Substitutions in a nanobody directed at the UPF0102 protein B5M54_03255

Target sequence: MPAVTKNTLQEKEDKKSYGHKGELLAVRYLQRKKYDVLETNFRFGRGEIDIIAKDKDTLVFVEVKTRRNEVFGYPEEGVNRQKQKQIKAVARGYLFQKKVKAASIRFDVIAVCYRSPEDYSIHHIPDAF

Starting nanobody sequence: QWQLVESGGGLVQAGGSLRLSCTASGRISSDDVMGWYRQTAGNEREWVAFILDPDWINYADSVKGRFTISRDNAKNTVYLQMNSLKPEDTAVYYCARRNFGVDVTSDDFYWGQGTPVTVSS

Computed backbone of the complex, before any changes:
């Protein structure tokens, strides 16, 4: 069913449409893995977390990366130290704002790697940082 | 015992201003989120504003542009400057603190006793 993707992509017609699609694919991936997706695009201060989900009793903060090749350099190329600090600050804000309870906290990366618009793979890196 | 003590509440006319203060008995670290919730009768507490040192701040949409949160780490104090007050801002205001750690399921969320604010029309 290739004919209907234009309407989905029109909400994000700019040069970042792959990024938005990647985030939607990551949400669906996590839901198939039985994660409870609680929120997307949560903002605190100048930072943002792409997906916040629960894996059983673990609260999981997910950074989604969109790439045009299959080589994913981790950990040194995944999320740099400044970005990690930013994500952790946003997570602290989420915990305060939502009064959420969880047994533990985890920070994951999901890389959506495109060979073409219709040919992609998802690489989930639990406990990435 | 770790404690949060609020002050600065009271009765004010609509359009007026109040400044709430919250002083912690222990040291506030850079990893502590400090902030304010409020509660009207029959409702759950709702967040108002919170700050993580130094520049990480969020405001609820209902107070954005009217309220300003700040903190003075030397005094272990968090402030809420409330301007252009409306009758719907009437509530008990609670100072709150949450420490970020690996175990977030236990008593790491601390509350003050609350300070009443009444905004008359």

The target was the UPF0102 protein B5M54_03255, or possibly one domain of it, from an unclassified Candidatus Aminicenantes. The binder was a 121-residue nanobody (VHH), numbered sequentially rather than by an antibody scheme. All structures and binding effects described here were computed, not measured.

The site centred on a target helix carrying A89, R92, L95, F96 and Q97, flanked by the segment from R43 to G47 and the stretch from K99 to F107. In the starting model, the binder's CDR2 gathered F50, L52, W56 and N58 around target F44. Binder V33, Y37, F50, A96, R98 and F109 surrounded target F96, while CDR3 extended toward target I105. Each variant was built on, and compared with, the best design so far, called the reference.

1. Binding was evaluated for F109P, which was predicted to hurt it. In the reference, this CDR3 phenylalanine lay against target F96 and K99, whereas proline made no lasting contact with the target. Binder T105 also lost touch with target A103. Proline probably lacked the reach to replace the aromatic ring and may have constrained the loop, so F109 was retained.

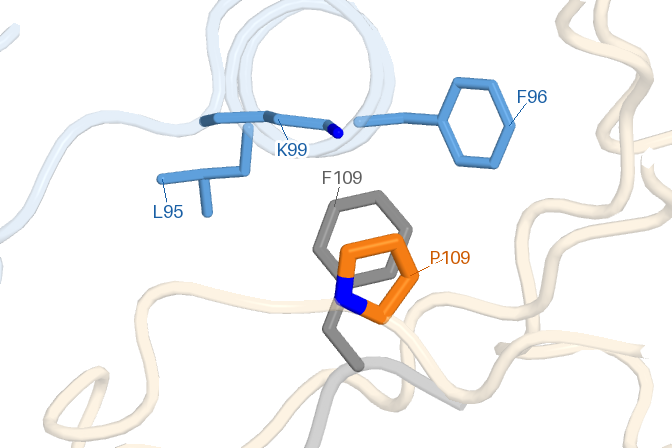
F109P is shown with target L95, F96 and K99, with the old side chain in gray, the new one in orange and target residues in blue. Each close-up shows one of several predicted models, with close polar atoms joined by dashes; a bond that most other predictions lack is treated as absent in the text.

2. Variant D31N behaved as an improved binder in the predictions. The CDR1 aspartate had formed a salt bridge with target R92, and the neutral asparagine simply rested against that arginine. Binder F100 gained a backbone hydrogen bond to target R92, while binder T105 lost its contact with target A103. The new bond may have outweighed the charge pair in this setting, since exposed salt bridges often contribute little. This variant became the reference.

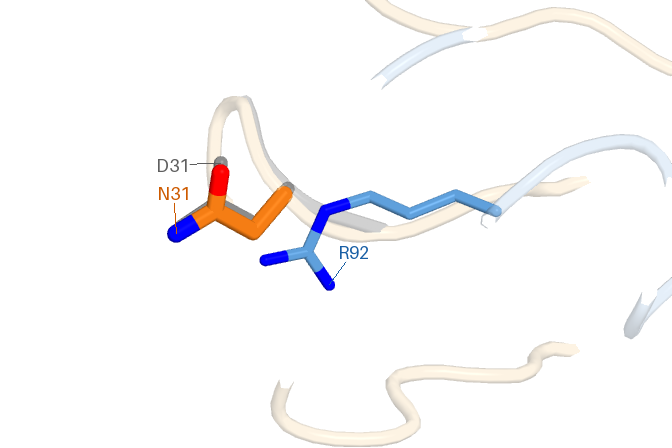
D31N is shown beside target R92.

3. For F100V together with V102F, predicted binding improved relative to the reference. At binder position 100 in CDR3, valine kept the backbone hydrogen bond to target R92 and the contact with L95, but no longer reached I105. Binder V102 had only grazed target I105, whereas F102 lay across target K88, R92, L95, I105 and F107. An aromatic ring plausibly suited this mixture of hydrophobic residues and long lysine and arginine stems, although neither substitution was tested alone. Both were carried forward.

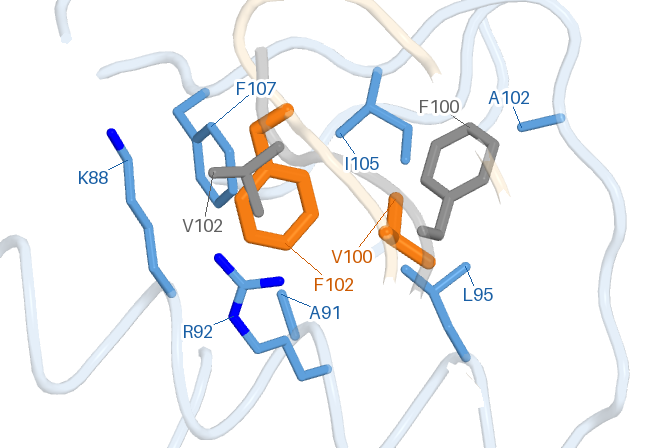
F100V and V102F are shown with target K88, A91, R92, L95, A102, I105 and F107.

4. R97Y pushed predicted binding neither up nor down. Arginine and tyrosine at this CDR3 position both made only glancing contact with target F96, which may explain why so different a side chain mattered so little. Elsewhere, binder N58 gained a hydrogen bond to the backbone of target G45 as binder W56 lost contact with that glycine. The reference kept R97.

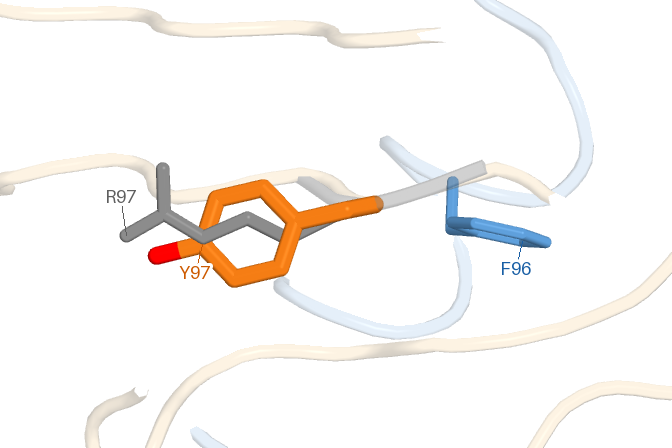
R97Y is shown near target F96.

5. When the binder acquired N58G, the complex was predicted to be far less stable. The CDR2 asparagine had hydrogen-bonded to the backbone of target R43 and leaned on F44. Glycine, lacking a side chain, lost the bond and scarcely reached F44. Binder L52 also parted from target F44, and binder W56 from target V90. New contacts with target R92 and F96 did not compensate, suggesting that N58 helped seat the whole of CDR2. It was retained.

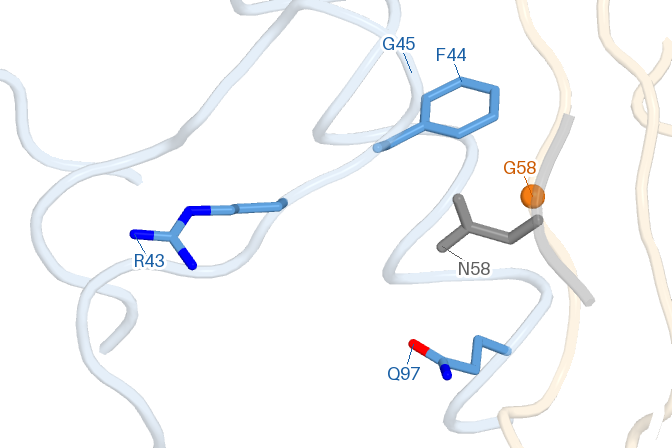
N58G is shown with target R43, F44, G45 and Q97.

6. The calculations indicated that I57L with D107S strongly disfavored complex formation. In CDR2, leucine brushed target F44 and G45 just as isoleucine had, and in CDR3, serine gave up the aspartate's marginal contacts with target V100 and K101. Binder N58 lost its hydrogen bond to the backbone of target R43, while binder N31 gained one to target R92. These modest changes did not clearly explain so large a loss or show which substitution caused it. Neither was kept.

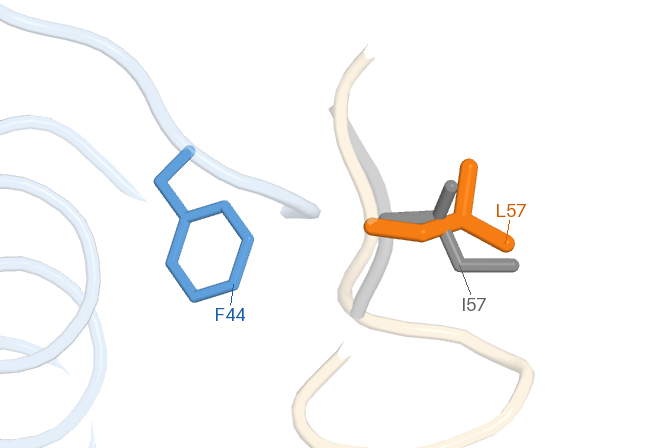
I57L is shown beside target F44.

7. Binding was evaluated for V100I, which was predicted neither to help nor to hurt. Isoleucine preserved this CDR3 position's backbone hydrogen bond to target R92 and its contact with L95, and the longer side chain also reached target I105. Binder F102 already covered that residue, so the extra contact may have been redundant. The reference kept valine.

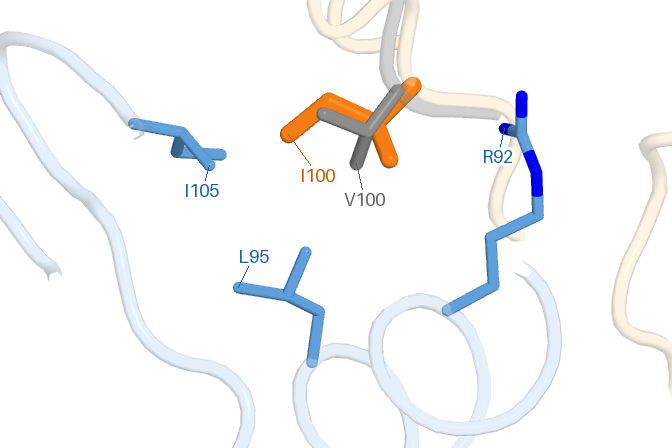
V100I is shown with target R92, L95 and I105.

8. Variant W56Y was modelled as an improved binder. The CDR2 tryptophan had spread over target F44, G45, G47, Q86, A89 and V90, whereas tyrosine sat against F44, R46 and A89. Its binder neighbour D55 now lay along target R46, forming a backbone-to-backbone hydrogen bond and a salt bridge, and binder N58 gained a hydrogen bond to the backbone of target G45. The smaller ring probably let CDR2 fit the target loop more closely. Y56 was carried into the new reference.

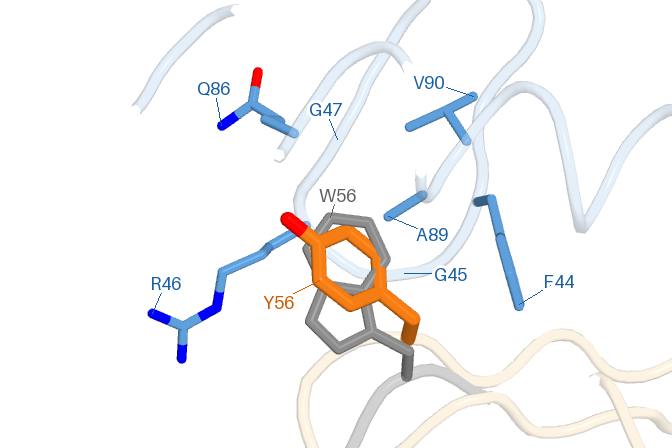
W56Y is shown with target F44, G45, R46, G47, Q86, A89 and V90.

9. For D55S, predicted binding remained about level with the reference. Serine removed the salt bridge between this CDR2 position and target R46, but preserved both the packing and the hydrogen bond between their backbones. The charge therefore seemed dispensable while the main chains stayed paired. The reference kept D55.

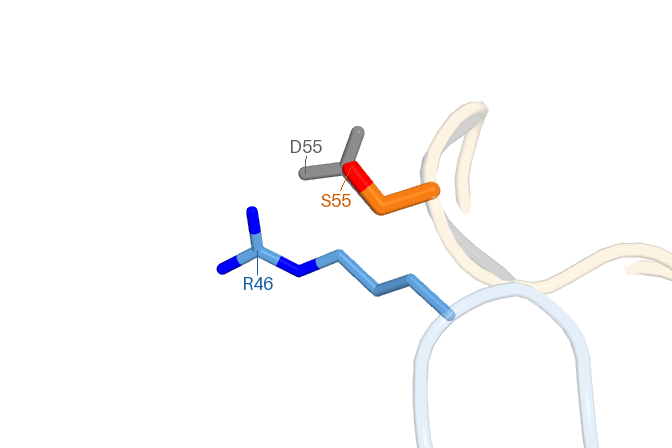
D55S is shown beside target R46.

10. The reversion N31D moved predicted binding essentially nowhere. Aspartate restored the CDR1 salt bridge to target R92 while still resting against that residue. Asparagine's earlier advantage thus appeared to depend on its surroundings, which had since changed to include binder F102 on the same arginine. N31 stayed in the reference.

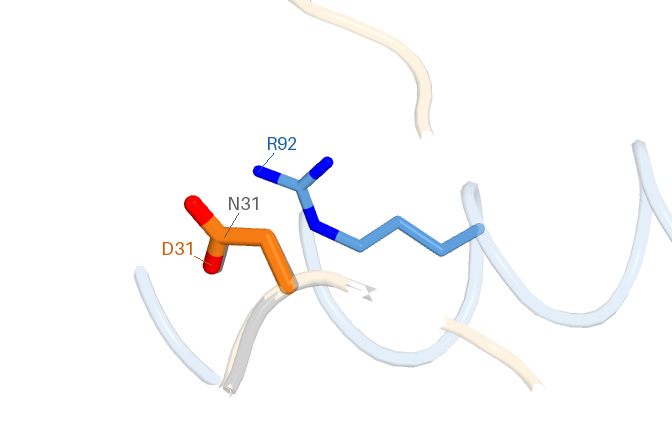
N31D is shown beside target R92.

11. With G35L in the binder, the complex was expected to be far less stable. This CDR1 glycine had lain just within reach of target F96. The leucine variant could not be placed reliably on the target, so its contacts could not be read. A bulky side chain may have filled the space needed by target F96 or disturbed the nanobody's own packing. G35 was retained.

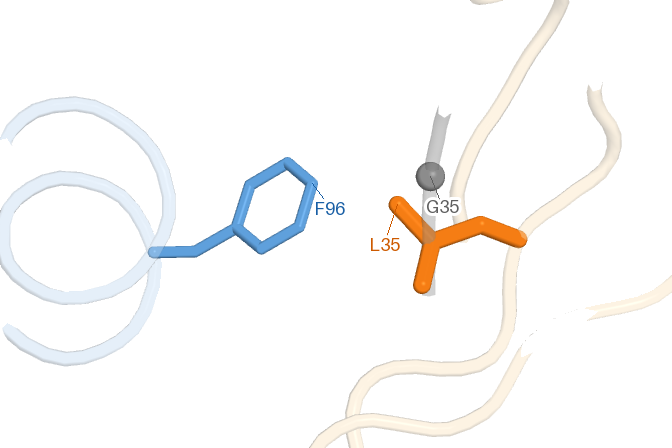
G35L is shown near target F96.

12. The calculations indicated that F50P was roughly neutral toward complex formation. Proline kept this CDR2 position's contacts with target F44, F96 and Q97, losing the one with G93. Binder I57 gained a main-chain hydrogen bond with target G45 and binder N58 a hydrogen bond to target Q97, while binder F109 slipped off target F96. The gains may have balanced the losses, and the reference kept F50.

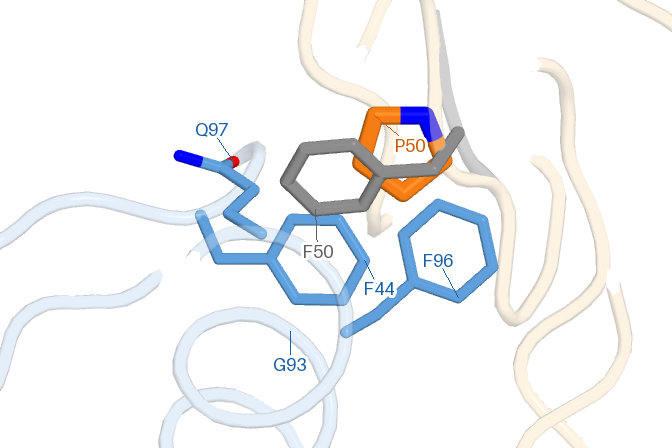
F50P is shown with target F44, G93, F96 and Q97.

13. Binding was evaluated for V100I in the reference that now carried Y56, and no clear change was predicted. Like valine, isoleucine made the backbone hydrogen bond to target R92 and lay against L95, this time without packing against I105. Binder Y56 picked up a contact with target Q86, to no evident benefit. Valine stayed.

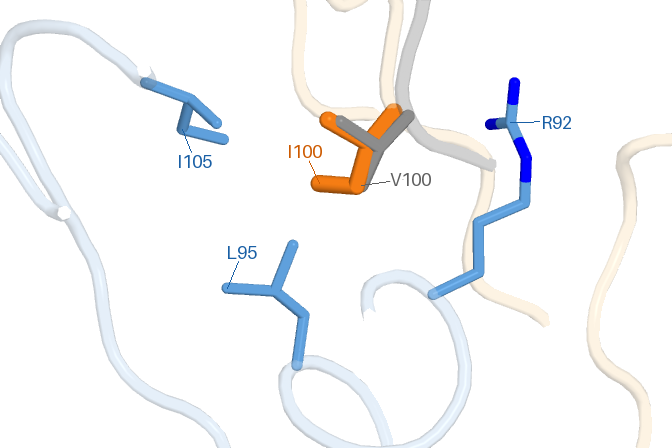
V100I is shown among target R92, L95 and I105.

14. The variant combining V33T and I57L behaved as a severely compromised binder in the predictions. In CDR1, threonine kept valine's contact with target F96 but lost R92, while position 57 of CDR2 remained at the fringe of target F44 and G45. Binder N58 lost its hydrogen bonds to the backbone of target R43 and G45, and binder R98 came away from target F96, although binder L52 gained contact with target R92. Both variants containing I57L had disrupted the bonding of N58, hinting that leucine distorted CDR2, but a polar threonine beside target F96 could also have been costly. Neither substitution was kept.

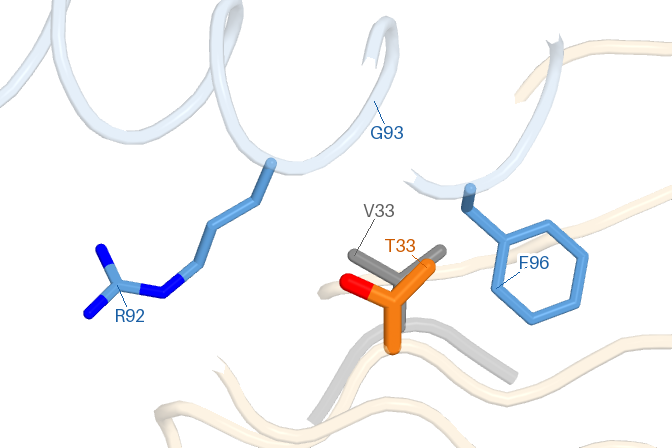
V33T is shown with target R92, G93 and F96.

15. For V100Y, predicted binding persisted largely unchanged. Tyrosine maintained the backbone hydrogen bond to target R92 and the contact with L95, and added I105. Binder N31 also gained a backbone hydrogen bond to target R92. With valine, isoleucine and tyrosine performing alike, side-chain size seemed to matter little at this CDR3 position. The reference was unchanged.

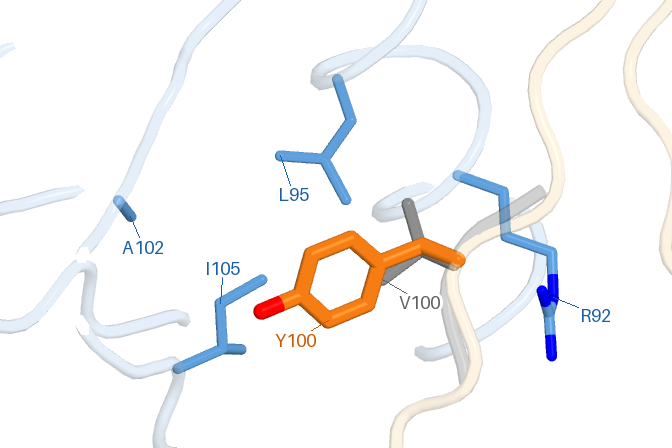
V100Y is shown with target R92, L95, A102 and I105.

16. Together, Y56S and I57E pushed predicted binding sharply downward. Serine kept the contact with target F44 but lost R46 and A89, and glutamate only skimmed F44. Binder D55 lost its packing and salt bridge with target R46, and binder N58 its bond to the backbone of target G45, while binder F102 gained target A91. CDR2 appeared to have loosened its hold on the target loop, though the missing ring and the added charge could not be judged separately. Both substitutions were discarded.

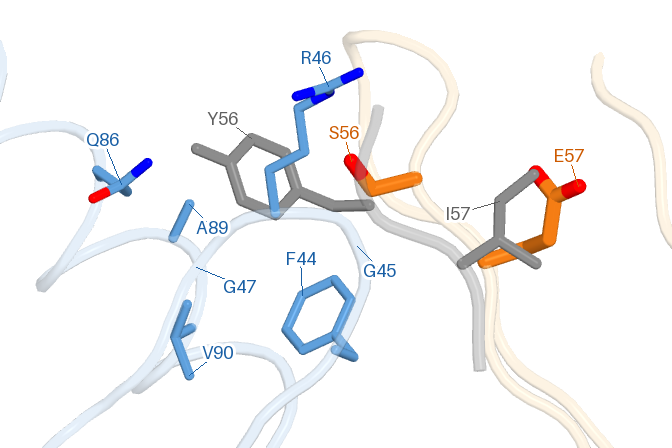
Y56S and I57E are shown with target F44, G45, R46, G47, Q86, A89 and V90.

17. Once the binder acquired L52S, the modelled complex was far less stable. The CDR2 leucine had spanned target F44 and A89, whereas serine reached only F44. Binder D55 lost its backbone bond and packing with target R46, and binder Y37 its hydrogen bond to the backbone of target Q97. Gains at target A91 and R92 did not make up for this. Leucine probably served as a hydrophobic filler between the target's strand and helix, and it was retained.

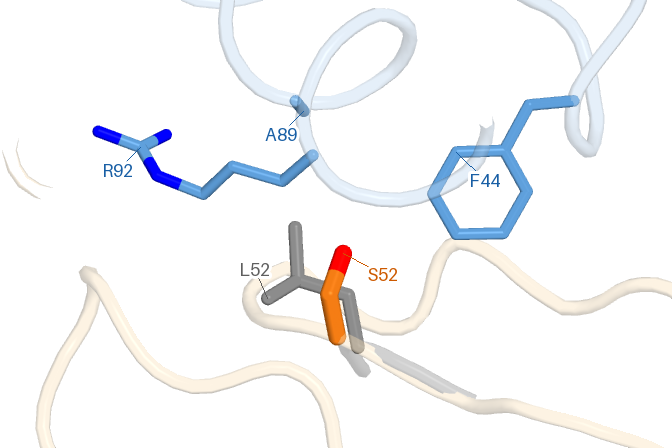
L52S is shown with target F44, A89 and R92.

18. The calculations indicated that V33L disfavored complex formation. The longer CDR1 side chain kept target R92 and F96 and added F44, and further contacts appeared elsewhere with target A91, R92 and L95. However, binder Y37 lost its bond to the backbone of target Q97, binder L52 left target A89, and binder N31 no longer packed against target R92. Leucine may have crowded a space that valine already filled, displacing its neighbours. The reference kept V33.

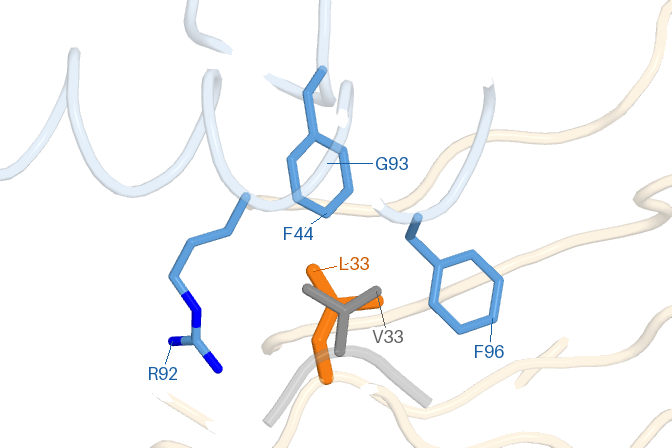
V33L is shown with target F44, R92, G93 and F96.

The best design overall was variant 8, which carried D31N, W56Y, F100V and V102F. It was predicted to bind far better than the starting nanobody, and its interface was modelled with confidence.

Final nanobody sequence: QWQLVESGGGLVQAGGSLRLSCTASGRISSNDVMGWYRQTAGNEREWVAFILDPDYINYADSVKGRFTISRDNAKNTVYLQMNSLKPEDTAVYYCARRNVGFDVTSDDFYWGQGTPVTVSS

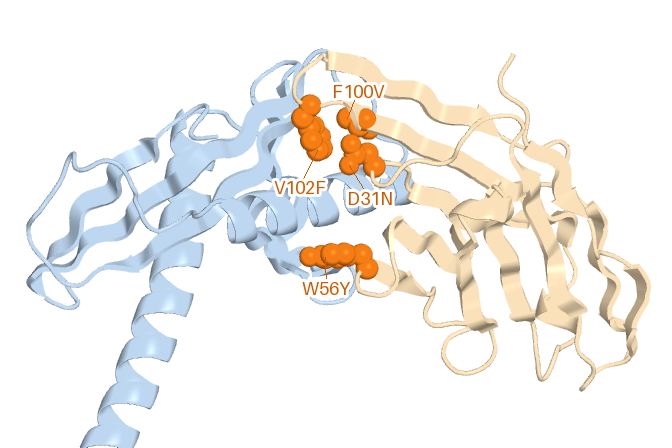
The whole final complex is shown with the target in pale blue, the binder in pale orange and the side chains that differ from the start as orange spheres.

Taken together, the predictions favored a binder that enclosed target F96 and F44 without crowding them. Around target F96, that meant a compact hydrophobic V33, a glycine at binder position 35 and an aromatic F109. Binder Y37 and R98 added hydrogen bonds to the nearby target backbone, though neither was varied. Around target F44 and its adjoining loop, the favored CDR2 had a hydrophobic L52, tyrosine rather than tryptophan at 56, and N58 to bond with the target backbone. In CDR3, the favored combination included an aromatic F102 over target L95, I105 and F107, introduced together with binder V100.

Other binder positions were more permissive: 31 eventually accepted asparagine or aspartate, 50 phenylalanine or proline, 55 aspartate or serine, 97 arginine or tyrosine, and 100 valine, isoleucine or tyrosine. The predictions argued against adding bulk at 33 or 35 and against stripping down the side chains at 52, 58 or 109. They also advised caution at binder I57, since every variant altered there fared much worse, although always alongside another substitution. Close fit and hydrogen bonds to the target backbone appeared to matter more than salt bridges to target R46 or R92.